Reading a ferredoxin loop surface with an antibody Fv: which side chains suit which patch

The target is a 4Fe-4S ferredoxin from Bacillota, one of a family of small proteins that carry electrons on iron-sulfur clusters held by cysteines. The site is a mixed one. Greasy side chains (Val55, Val57, Ile80, Ile84) sit beside two tyrosines (Tyr87, Tyr88), basic residues (Arg33, Arg52, Lys83) and acids (Asp56, Glu77), with loop backbone exposed between them. A binder has to cover the greasy parts, answer the charges and satisfy the backbone, all at once.

The binder is an antibody Fv, and its residues are numbered sequentially along each chain. Nothing here has been tested at the bench: the structures are computed, and each effect is called from a structure prediction model's own score for the interface.

Target sequence: MVGHSELKDRSEATTSTADQDQRFSVERWATARGSWTLFPELCKGCGLCIERCPVDVIKWSPELGAYGTNRVTVKAEGCITCKICAYYCPDAAISVTVR
Starting Fv, the first parent: VH: DVQLQESGPSLVKPSQTLSLTCSVTGDDETSYGWSWIRKFPGNRLEYMGYVAYNGKTRYNPSLKSRISITRDTSKNQYYLDLNSVTTEDTATYYCANLLVDYWGQGTLVTVSA VL: DIVLTQSPATLSVTPGNSVSLSCRASQSVLELLHWYQQKSHESPRLLIKYADELDSGIPSRFSGSGSGTDFTLSINSVETEDFGMYFCQQLFDLPLTFGGGTKLEIK

Computed backbone of the complex, before any changes:
């Protein structure tokens, strides 16, 4: 199974211009007001974002993360794009953009 | 273009339930849920809790045994019930959106015998 | 509960001068802190989101800074319409507590 919702877009992300040869996997979902993005290689499965989501749309993924631990996913259709999870993530694995 | 209007009694007797309504009008592209906040005499603000668009509620632990926040999405109305009030519940009550970006006008509720 | 201590309680300033208002949290709240303004007989108005993001329509003379436990709201060249109460609020954990406020008044 490729994604956890029909809105998921899997792509590679280029880091900074100084690091153009490095590529990280990116999982991006469209939300009503913007996007919710995960960098799965950075997610260490701490669960803080699940705990703090005010609308409970972040959950454990059925897929394991890069370290053999749990990783998170989102029900993007219910995400309110509040950025709280991005601020809470100690590993900067979540980016939230408001358009 | 969103307006929030609190309504309900301005005077409530001790031991009764304080019931307020927040009516939402206008074009709200962000109907994610609603919070209740109160301001006591002396300018102290207290966050009371919220109800989200999906029915999730979370309450201030100090109020958890007395508070209920509910909604009627067909009427675009959101309700605060606070049980067993005392004179210490006298305050101006505000509704606000979930993340408290904007606030209603506020309504003063006095609890007195 | 996370306690937010605002100082000073009252700040008297001549219009045209600049001021800084302090909000200190009893534990880290990361960047999850908002600033509000409340003038007499009005509802609070959001000024700053997430410590340093200016809300839409707020004049650029307002700015916010800080993270963790120490936060500052700065007003460059205070104008007469800026007088009133200022509150901080943390969004880190329930209850989403507010500070006790700083009254900004004309000197």
């Amino acid at each position: 199974m490729v994604g956890h919702s029909e809105l998921k877009d899997r792509s590679e992300a280029t880091t900074s211009t100084a690091d153009q040869d490095q590529r990280f996997s990116v999982e991006r979902w469209a939300t009503a007001r913007g996007s919710w993005t995960l960098f799965p290689e950075l997610c260490k499965g701490c669960g803080l974002c699940i705990e703090r989501c005010p609308v409970d749309v972040i959950k454990w993924s059925p897929e394991l993360g890069a370290y053999g631990t749990n990783r998170v996913t989102v029900k993007a259709e219910g995400c309110i794009t509040c950025k709280i999870c991005a601020y809470y993530c100690p590993d900067a694995a979540i980016s939230v953009t408001v358009r | 273009d969103v307006q929030l209007q609190e309504s309900g009694p301005s005077l409530v007797k001790p031991s009764q339930t304080l019931s307020l309504t927040c009516s939402v009008t206008g074009d709200d592209e962000t109907s994610y849920g609603w919070s209740w906040i109160r301001k006591f005499p002396g300018n102290r603000l207290e966050y009371m809790g919220y109800v989200a668009y999906n029915g999730k509620t979370r309450y201030n632990p100090s109020l958890k045994s007395r508070i209920s926040i509910t909604r009627d999405t067909s009427k675009n109305q959101y309700y605060l019930d606070l049980n067993s009030v005392t004179t210490e519940d006298t305050a101006t009550y505000y509704c606000a959106n979930l993340l408290v970006d904007y606030w209603g006008q506020g309504t003063l509720v006095t609890v007195s015998a | 509960d996370i306690v937010l201590t605002q100082s000073p309680a009252t700040l008297s300033v001549t219009p045209g001068n600049s001021v800084s208002l302090s909000c200190r949290a009893s534990q880290s709240v990361l960047e999850l802190l908002h600033w509000y303004q409340q003038k007499s007989h009005e509802s609070p108005r959001l000024l700053i989101k997430y410590a340093d993001e200016l809300d839409s329509g707020i004049p650029s003379r307002f700015s916010g800074s800080g993270s963790g436990t120490d936060f500052t709201l700065s007003i460059n060249s205070v104008e007469t319409e800026d007088f009133g109460m200022y509150f901080c609020q943390q969004l880190f954990d329930l209850p989403l507590t507010f500070g006790g406020g700083t009254k900004l008044e004309i000197k």

The first variant is light L30F/E31D/L91F, two substitutions in CDR-L1 and one in CDR-L3. It ranks better than the starting design and becomes the parent. In the old model, light Leu30 lies against target Tyr88, light Glu31 against Tyr87, and light Leu91 touches nothing steadily. In the new one, Phe30 moves to Tyr87, while Asp31 forms a salt bridge with Lys83 and a hydrogen bond with Tyr87. Phe91 only grazes Cys82 and Ile84. The new charge pairing probably helps, but the whole pose shifts and the three changes come together, so none can take the credit alone.

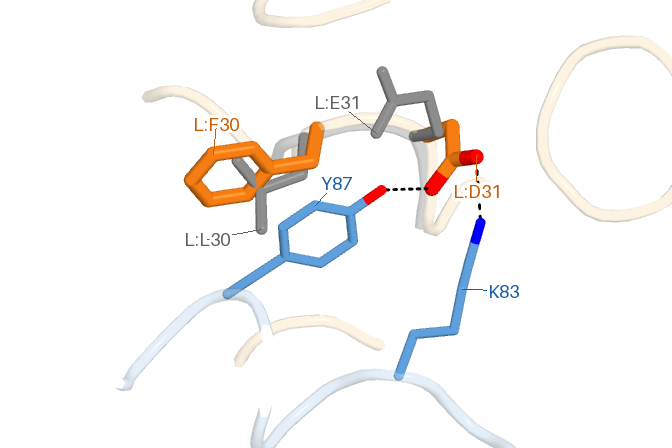
Light L30F/E31D, with the old binder laid onto the new pose: old side chains gray, new ones orange, target Lys83 and Tyr87 blue. These views use one predicted model apiece and draw its polar contacts as dashes; the text counts only contacts that most of the models share.

Next comes heavy Y32P/light F30R/D31E, touching CDR-H1 and CDR-L1. The predicted effect is negative, and the parent stays. Heavy Tyr32 covers target Gly78 and Ile80; Pro32 keeps only Ile80. Light Arg30 trades the contact with Tyr87 for a side-chain hydrogen bond to the backbone of Tyr88. Light Glu31 still lies on Tyr87 but loses both the salt bridge with Lys83 and the hydrogen bond. That lost pairing is a likely contributor, though the pose moves again and the shares can't be separated.

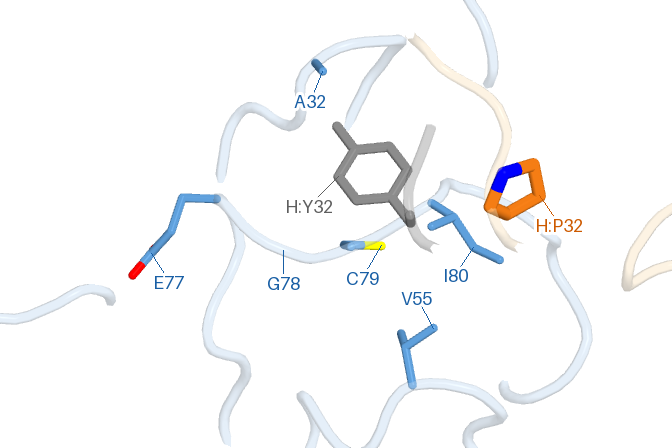
Heavy Y32P, with target Ala32, Val55, Glu77, Gly78, Cys79 and Ile80.

Light D93W is a single substitution in CDR-L3. It is predicted to diminish binding, so the parent is unchanged. Light Asp93 forms a salt bridge with target Arg52 and a hydrogen bond with Tyr88, whereas Trp93 makes no steady contact with the target. The simplest inference is that an uncharged tryptophan cannot replace an acid facing an arginine.

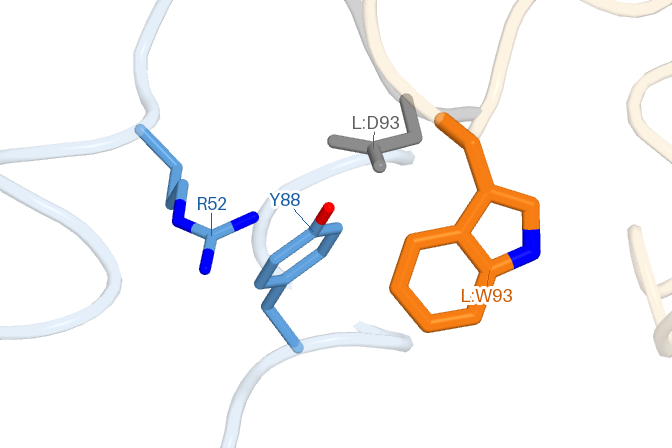
Light D93W, with target Arg52 and Tyr88.

The next variant, heavy L99I/light D31W/Y50R, changes CDR-H3, CDR-L1 and CDR-L2. Predicted affinity is much lower, and the parent stays. In the parent, heavy Leu99 sits on target Ile80, light Asp31 pairs with Lys83, and light Tyr50 covers Lys83 and Val98 while its side chain hydrogen-bonds to the backbone of Thr81. The model finds no trustworthy placement for the variant, so there are no new contacts to read. Losing the acid near Lys83 while adding an arginine close by may be part of it, but the three changes are not separated.

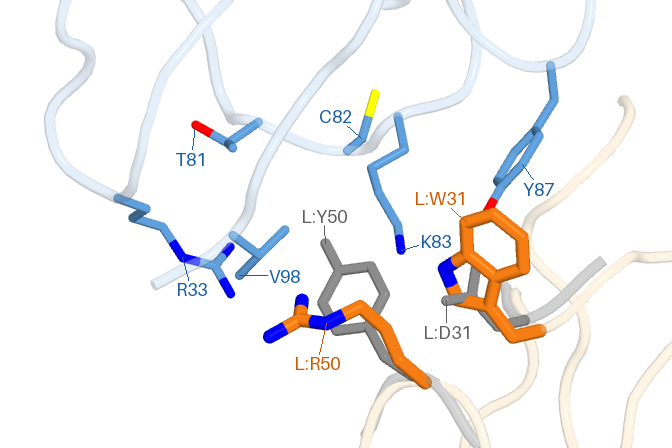
Light D31W/Y50R, laid onto the earlier design's pose, with target Arg33, Thr81, Cys82, Lys83, Tyr87 and Val98.

Heavy K56E reverses a charge in CDR-H2. The predicted effect is close to nil, and the parent is kept. Heavy Lys56 pairs with target Asp56 and its side chain hydrogen-bonds to the backbone of Cys53; Glu56 instead puts like charge near Asp56. That ought to cost something. In the model, heavy Tyr53 gains contact with Val57 and heavy Leu99 with Cys82, which may offset the loss.

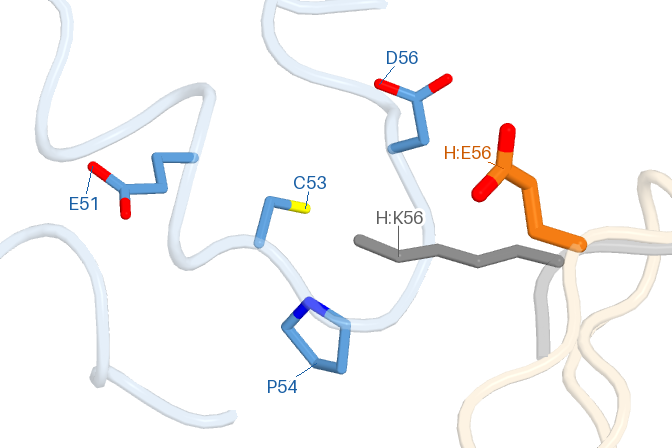
Heavy K56E, with target Glu51, Cys53, Pro54 and Asp56.

Heavy A52I enlarges a small side chain in CDR-H2. It is expected to enhance affinity, and Ile52 is carried forward in the new parent. Heavy Ala52 merely brushes target Pro54 and Val55, while Ile52 sits firmly against Val55. Some neighboring contacts are exchanged: the side chain of heavy Tyr32 now hydrogen-bonds to the backbone of Glu77, and that of heavy Tyr53 to the backbone of Asp56, while heavy Asn54 and Lys56 each lose a hydrogen bond to target backbone. A plausible reason for the gain is the larger greasy surface set against a valine.

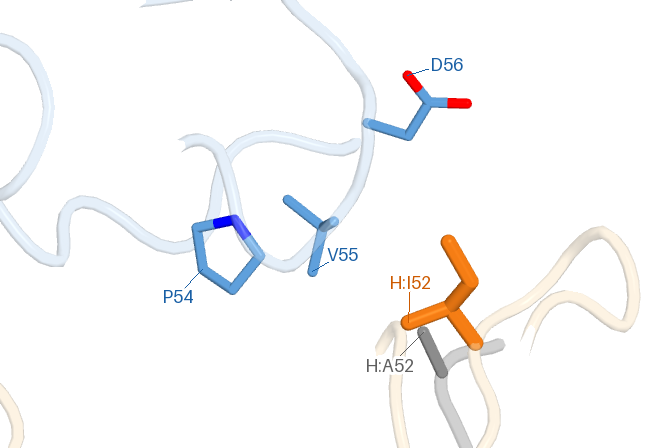
Heavy A52I, with target Pro54, Val55 and Asp56.

Light F92V trims an aromatic side chain in CDR-L3. It ranks worse, leaving the parent in place. Both Phe92 and Val92 lie against target Tyr88, and the valine's backbone even gains a hydrogen bond with Arg52. The likely cost is size, since valine offers Tyr88 less surface.

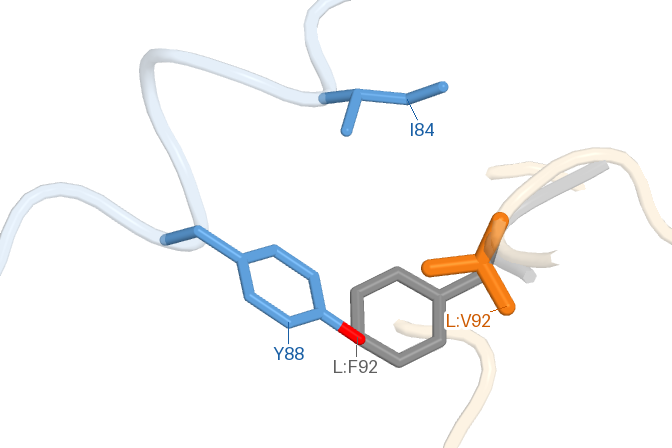
Light F92V, with the old binder laid onto the new pose and target Ile84 and Tyr88.

Light F92L tries a different greasy side chain at the same position. Predicted affinity is about the same, and the parent remains. Leu92 keeps the contact with target Tyr88. Taken with the valine result, this suggests that the position needs greasy bulk more than an aromatic ring.

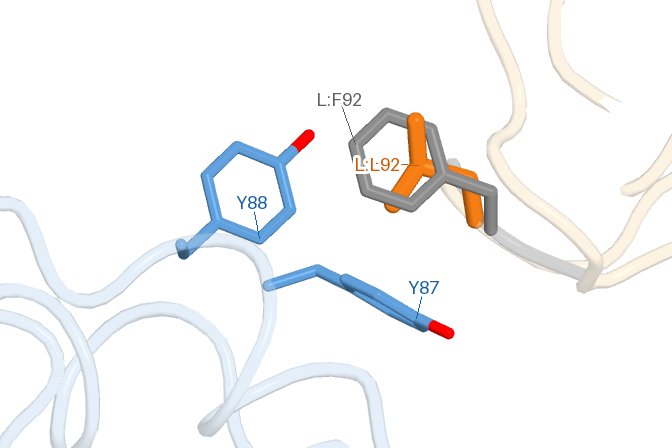
Light F92L, with target Tyr87 and Tyr88.

Heavy L98K/light Y50N/F92Y spreads its substitutions over CDR-H3, CDR-L2 and CDR-L3. It ranks far worse, and the parent stays. Heavy Leu98 is only loosely near target Pro54, Val55 and Ile80, but light Tyr50 covers Lys83 and Val98 and hydrogen-bonds to the backbone of Thr81. Here too the variant gets no reliable modelled pose. Shrinking Tyr50 and placing a charge near greasy residues are both suspects, and the data cannot choose between them.

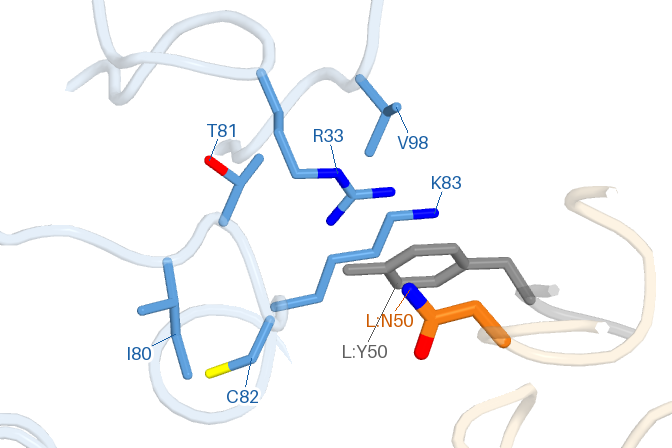
Light Y50N, with target Arg33, Ile80, Thr81, Cys82, Lys83 and Val98.

Light F91W puts a larger aromatic in CDR-L3. It is expected to reduce affinity, and the parent is retained. Phe91 rests on target Cys82; Trp91 reaches Pro54 and Ile84 instead, and heavy Leu99 loses its contact with Cys82. The variant does not look short of contacts, so they don't really explain the result. The extra bulk may simply fit poorly.

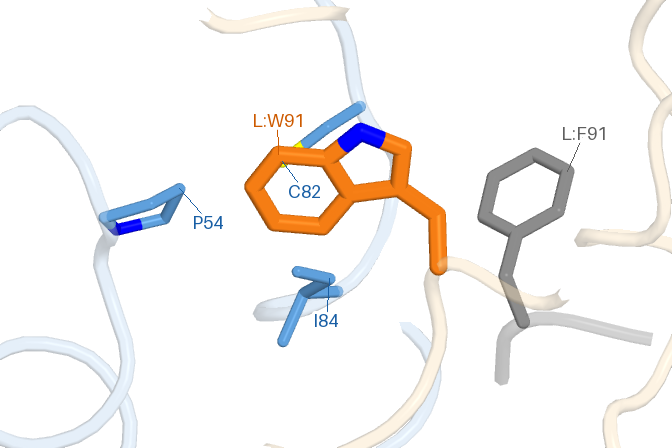
Light F91W, with target Pro54, Cys82 and Ile84.

Light F30Y adds a hydroxyl to the CDR-L1 aromatic. The ranking hardly moves, and the parent stands. Phe30 and Tyr30 both lie against target Tyr87, and the hydroxyl gains no listed partner, which fits a neutral result.

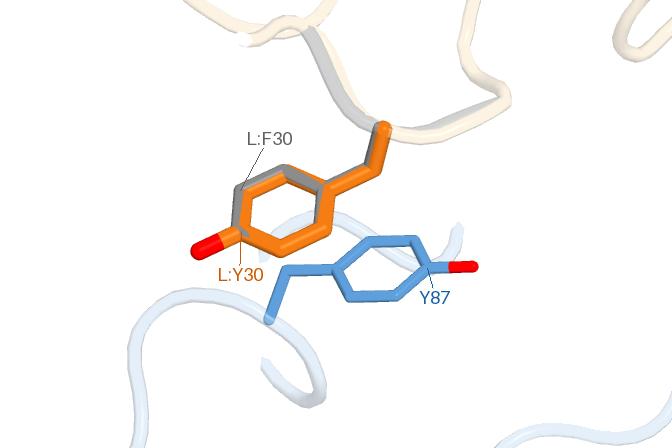
Light F30Y, with the old binder laid onto the new pose and target Tyr87.

Heavy Y50D swaps a large aromatic in CDR-H2 for a small acid. It is predicted to boost binding and becomes the parent. This is surprising on contacts alone: the side chain of heavy Tyr50 touches target Pro54 and hydrogen-bonds to its backbone, while Asp50 has no steady contact. Around it, heavy Arg58 now covers Pro54 and light Tyr50 hydrogen-bonds to the backbone of Cys82, but heavy Asp101 loses a salt bridge with Arg33. The smaller side chain may make room for Arg58, but that is a tentative reading.

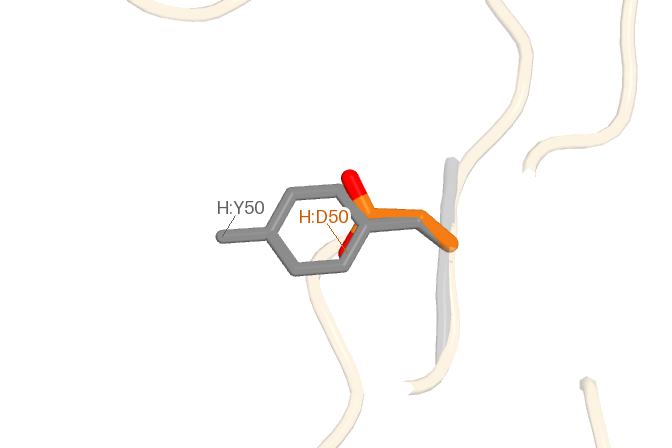
Heavy Y50D, with the old binder laid onto the new pose; no target residue is close enough to be drawn.

Heavy Y32D makes a similar swap, this time in CDR-H1. The predicted effect is negative, and the parent stays. Heavy Tyr32 lies across target His4, Leu7, Glu77 and Gly78, and its side chain hydrogen-bonds to the backbone of Glu77. Asp32 keeps none of that and touches only Ile80. A short acid probably cannot cover this patch, and Glu77 is an unfriendly neighbor for it.

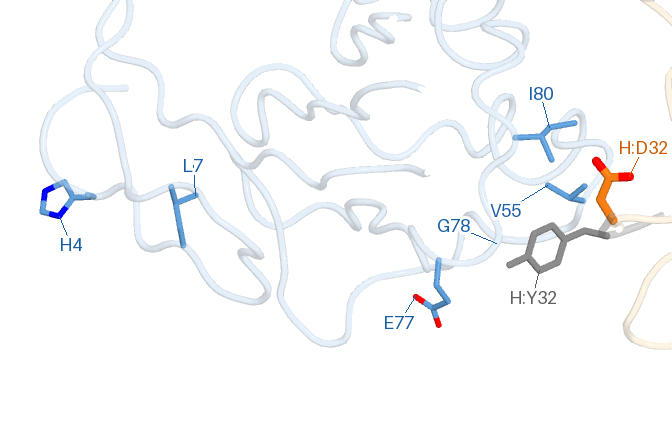
Heavy Y32D, with target His4, Leu7, Val55, Glu77, Gly78 and Ile80.

Heavy D27R/R58G/light K49R alters CDR-H1, CDR-H2 and the light framework. Predicted affinity is far lower, and the parent is kept. Heavy Asp27 is only marginally in touch with target Met1, Gly3 and His4, heavy Arg58 covers Pro54, and light Lys49 sits near the like-charged Arg33. None of the replacements makes steady contact, and the pose shifts. Losing Arg58's cover of Pro54 is the clearest cost, but its share is unknown.

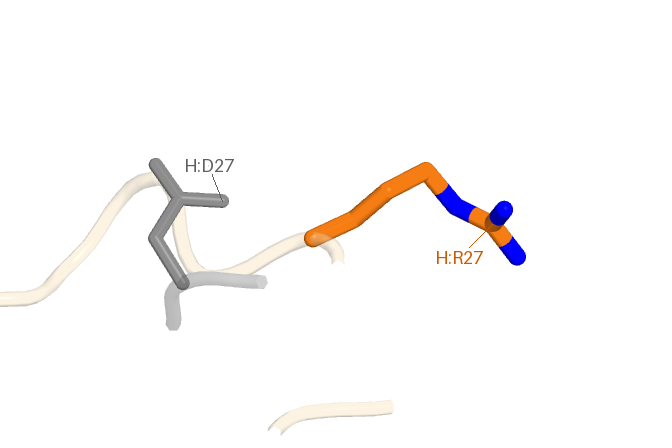
Heavy D27R, with the old binder laid onto the new pose; no target residue is close enough to be drawn.

Heavy D101E lengthens an acid in CDR-H3. It ranks level with the parent, which is not replaced. Asp101 has no steady contact, while Glu101 forms a salt bridge with target Arg33, as does heavy Glu29. Against that, light Asp93 loses its salt bridge with Arg52, and light Tyr50 its hydrogen bond to the backbone of Cys82. Gains and losses plausibly cancel.

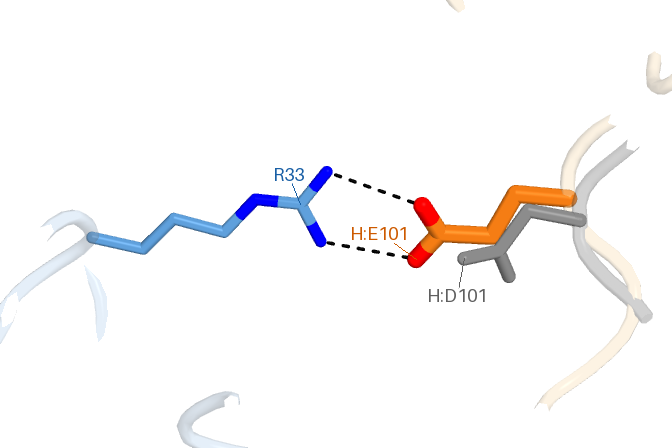
Heavy D101E, with target Arg33.

The best design overall is therefore the parent carrying heavy Y50D/A52I and light L30F/E31D/L91F, and it is predicted to rank far better than the start.

Final Fv: VH: DVQLQESGPSLVKPSQTLSLTCSVTGDDETSYGWSWIRKFPGNRLEYMGDVIYNGKTRYNPSLKSRISITRDTSKNQYYLDLNSVTTEDTATYYCANLLVDYWGQGTLVTVSA VL: DIVLTQSPATLSVTPGNSVSLSCRASQSVFDLLHWYQQKSHESPRLLIKYADELDSGIPSRFSGSGSGTDFTLSINSVETEDFGMYFCQQFFDLPLTFGGGTKLEIK

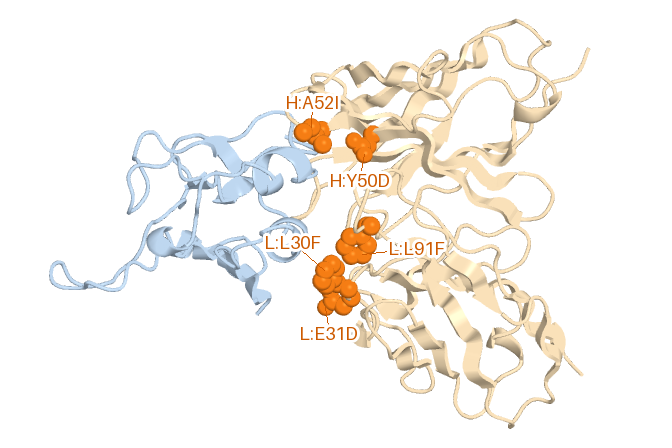
The whole final complex, target pale blue and binder pale orange, with the side chains that differ from the start as orange spheres.

What does this target want from a binder? On the heavy chain, the predictions favor a tyrosine at 32, spread over His4, Leu7, Glu77 and Gly78, rather than a short acid. They favor isoleucine over alanine at 52, against Val55, and aspartate over tyrosine at 50, for reasons the contacts leave open. Position 56 tolerates either charge, and 101 either acid.

On the light chain, they favor an aromatic at 30 against Tyr87, with Phe and Tyr equivalent. Position 92 wants Phe or Leu against Tyr88, not the smaller Val. An acid at 93, facing Arg52, is preferred to Trp, and Phe at 91 to Trp. Aspartate at 31 looks well matched to Lys83, though it was only ever changed alongside other residues. The same doubt covers light Tyr50 and heavy Leu98, Leu99 and Arg58: the variants that alter them fare badly, but always in company, so keeping them is the cautious choice. Above all, avoid giving up an acid that faces a basic residue, or greasy bulk that covers a tyrosine or valine, without something to replace it.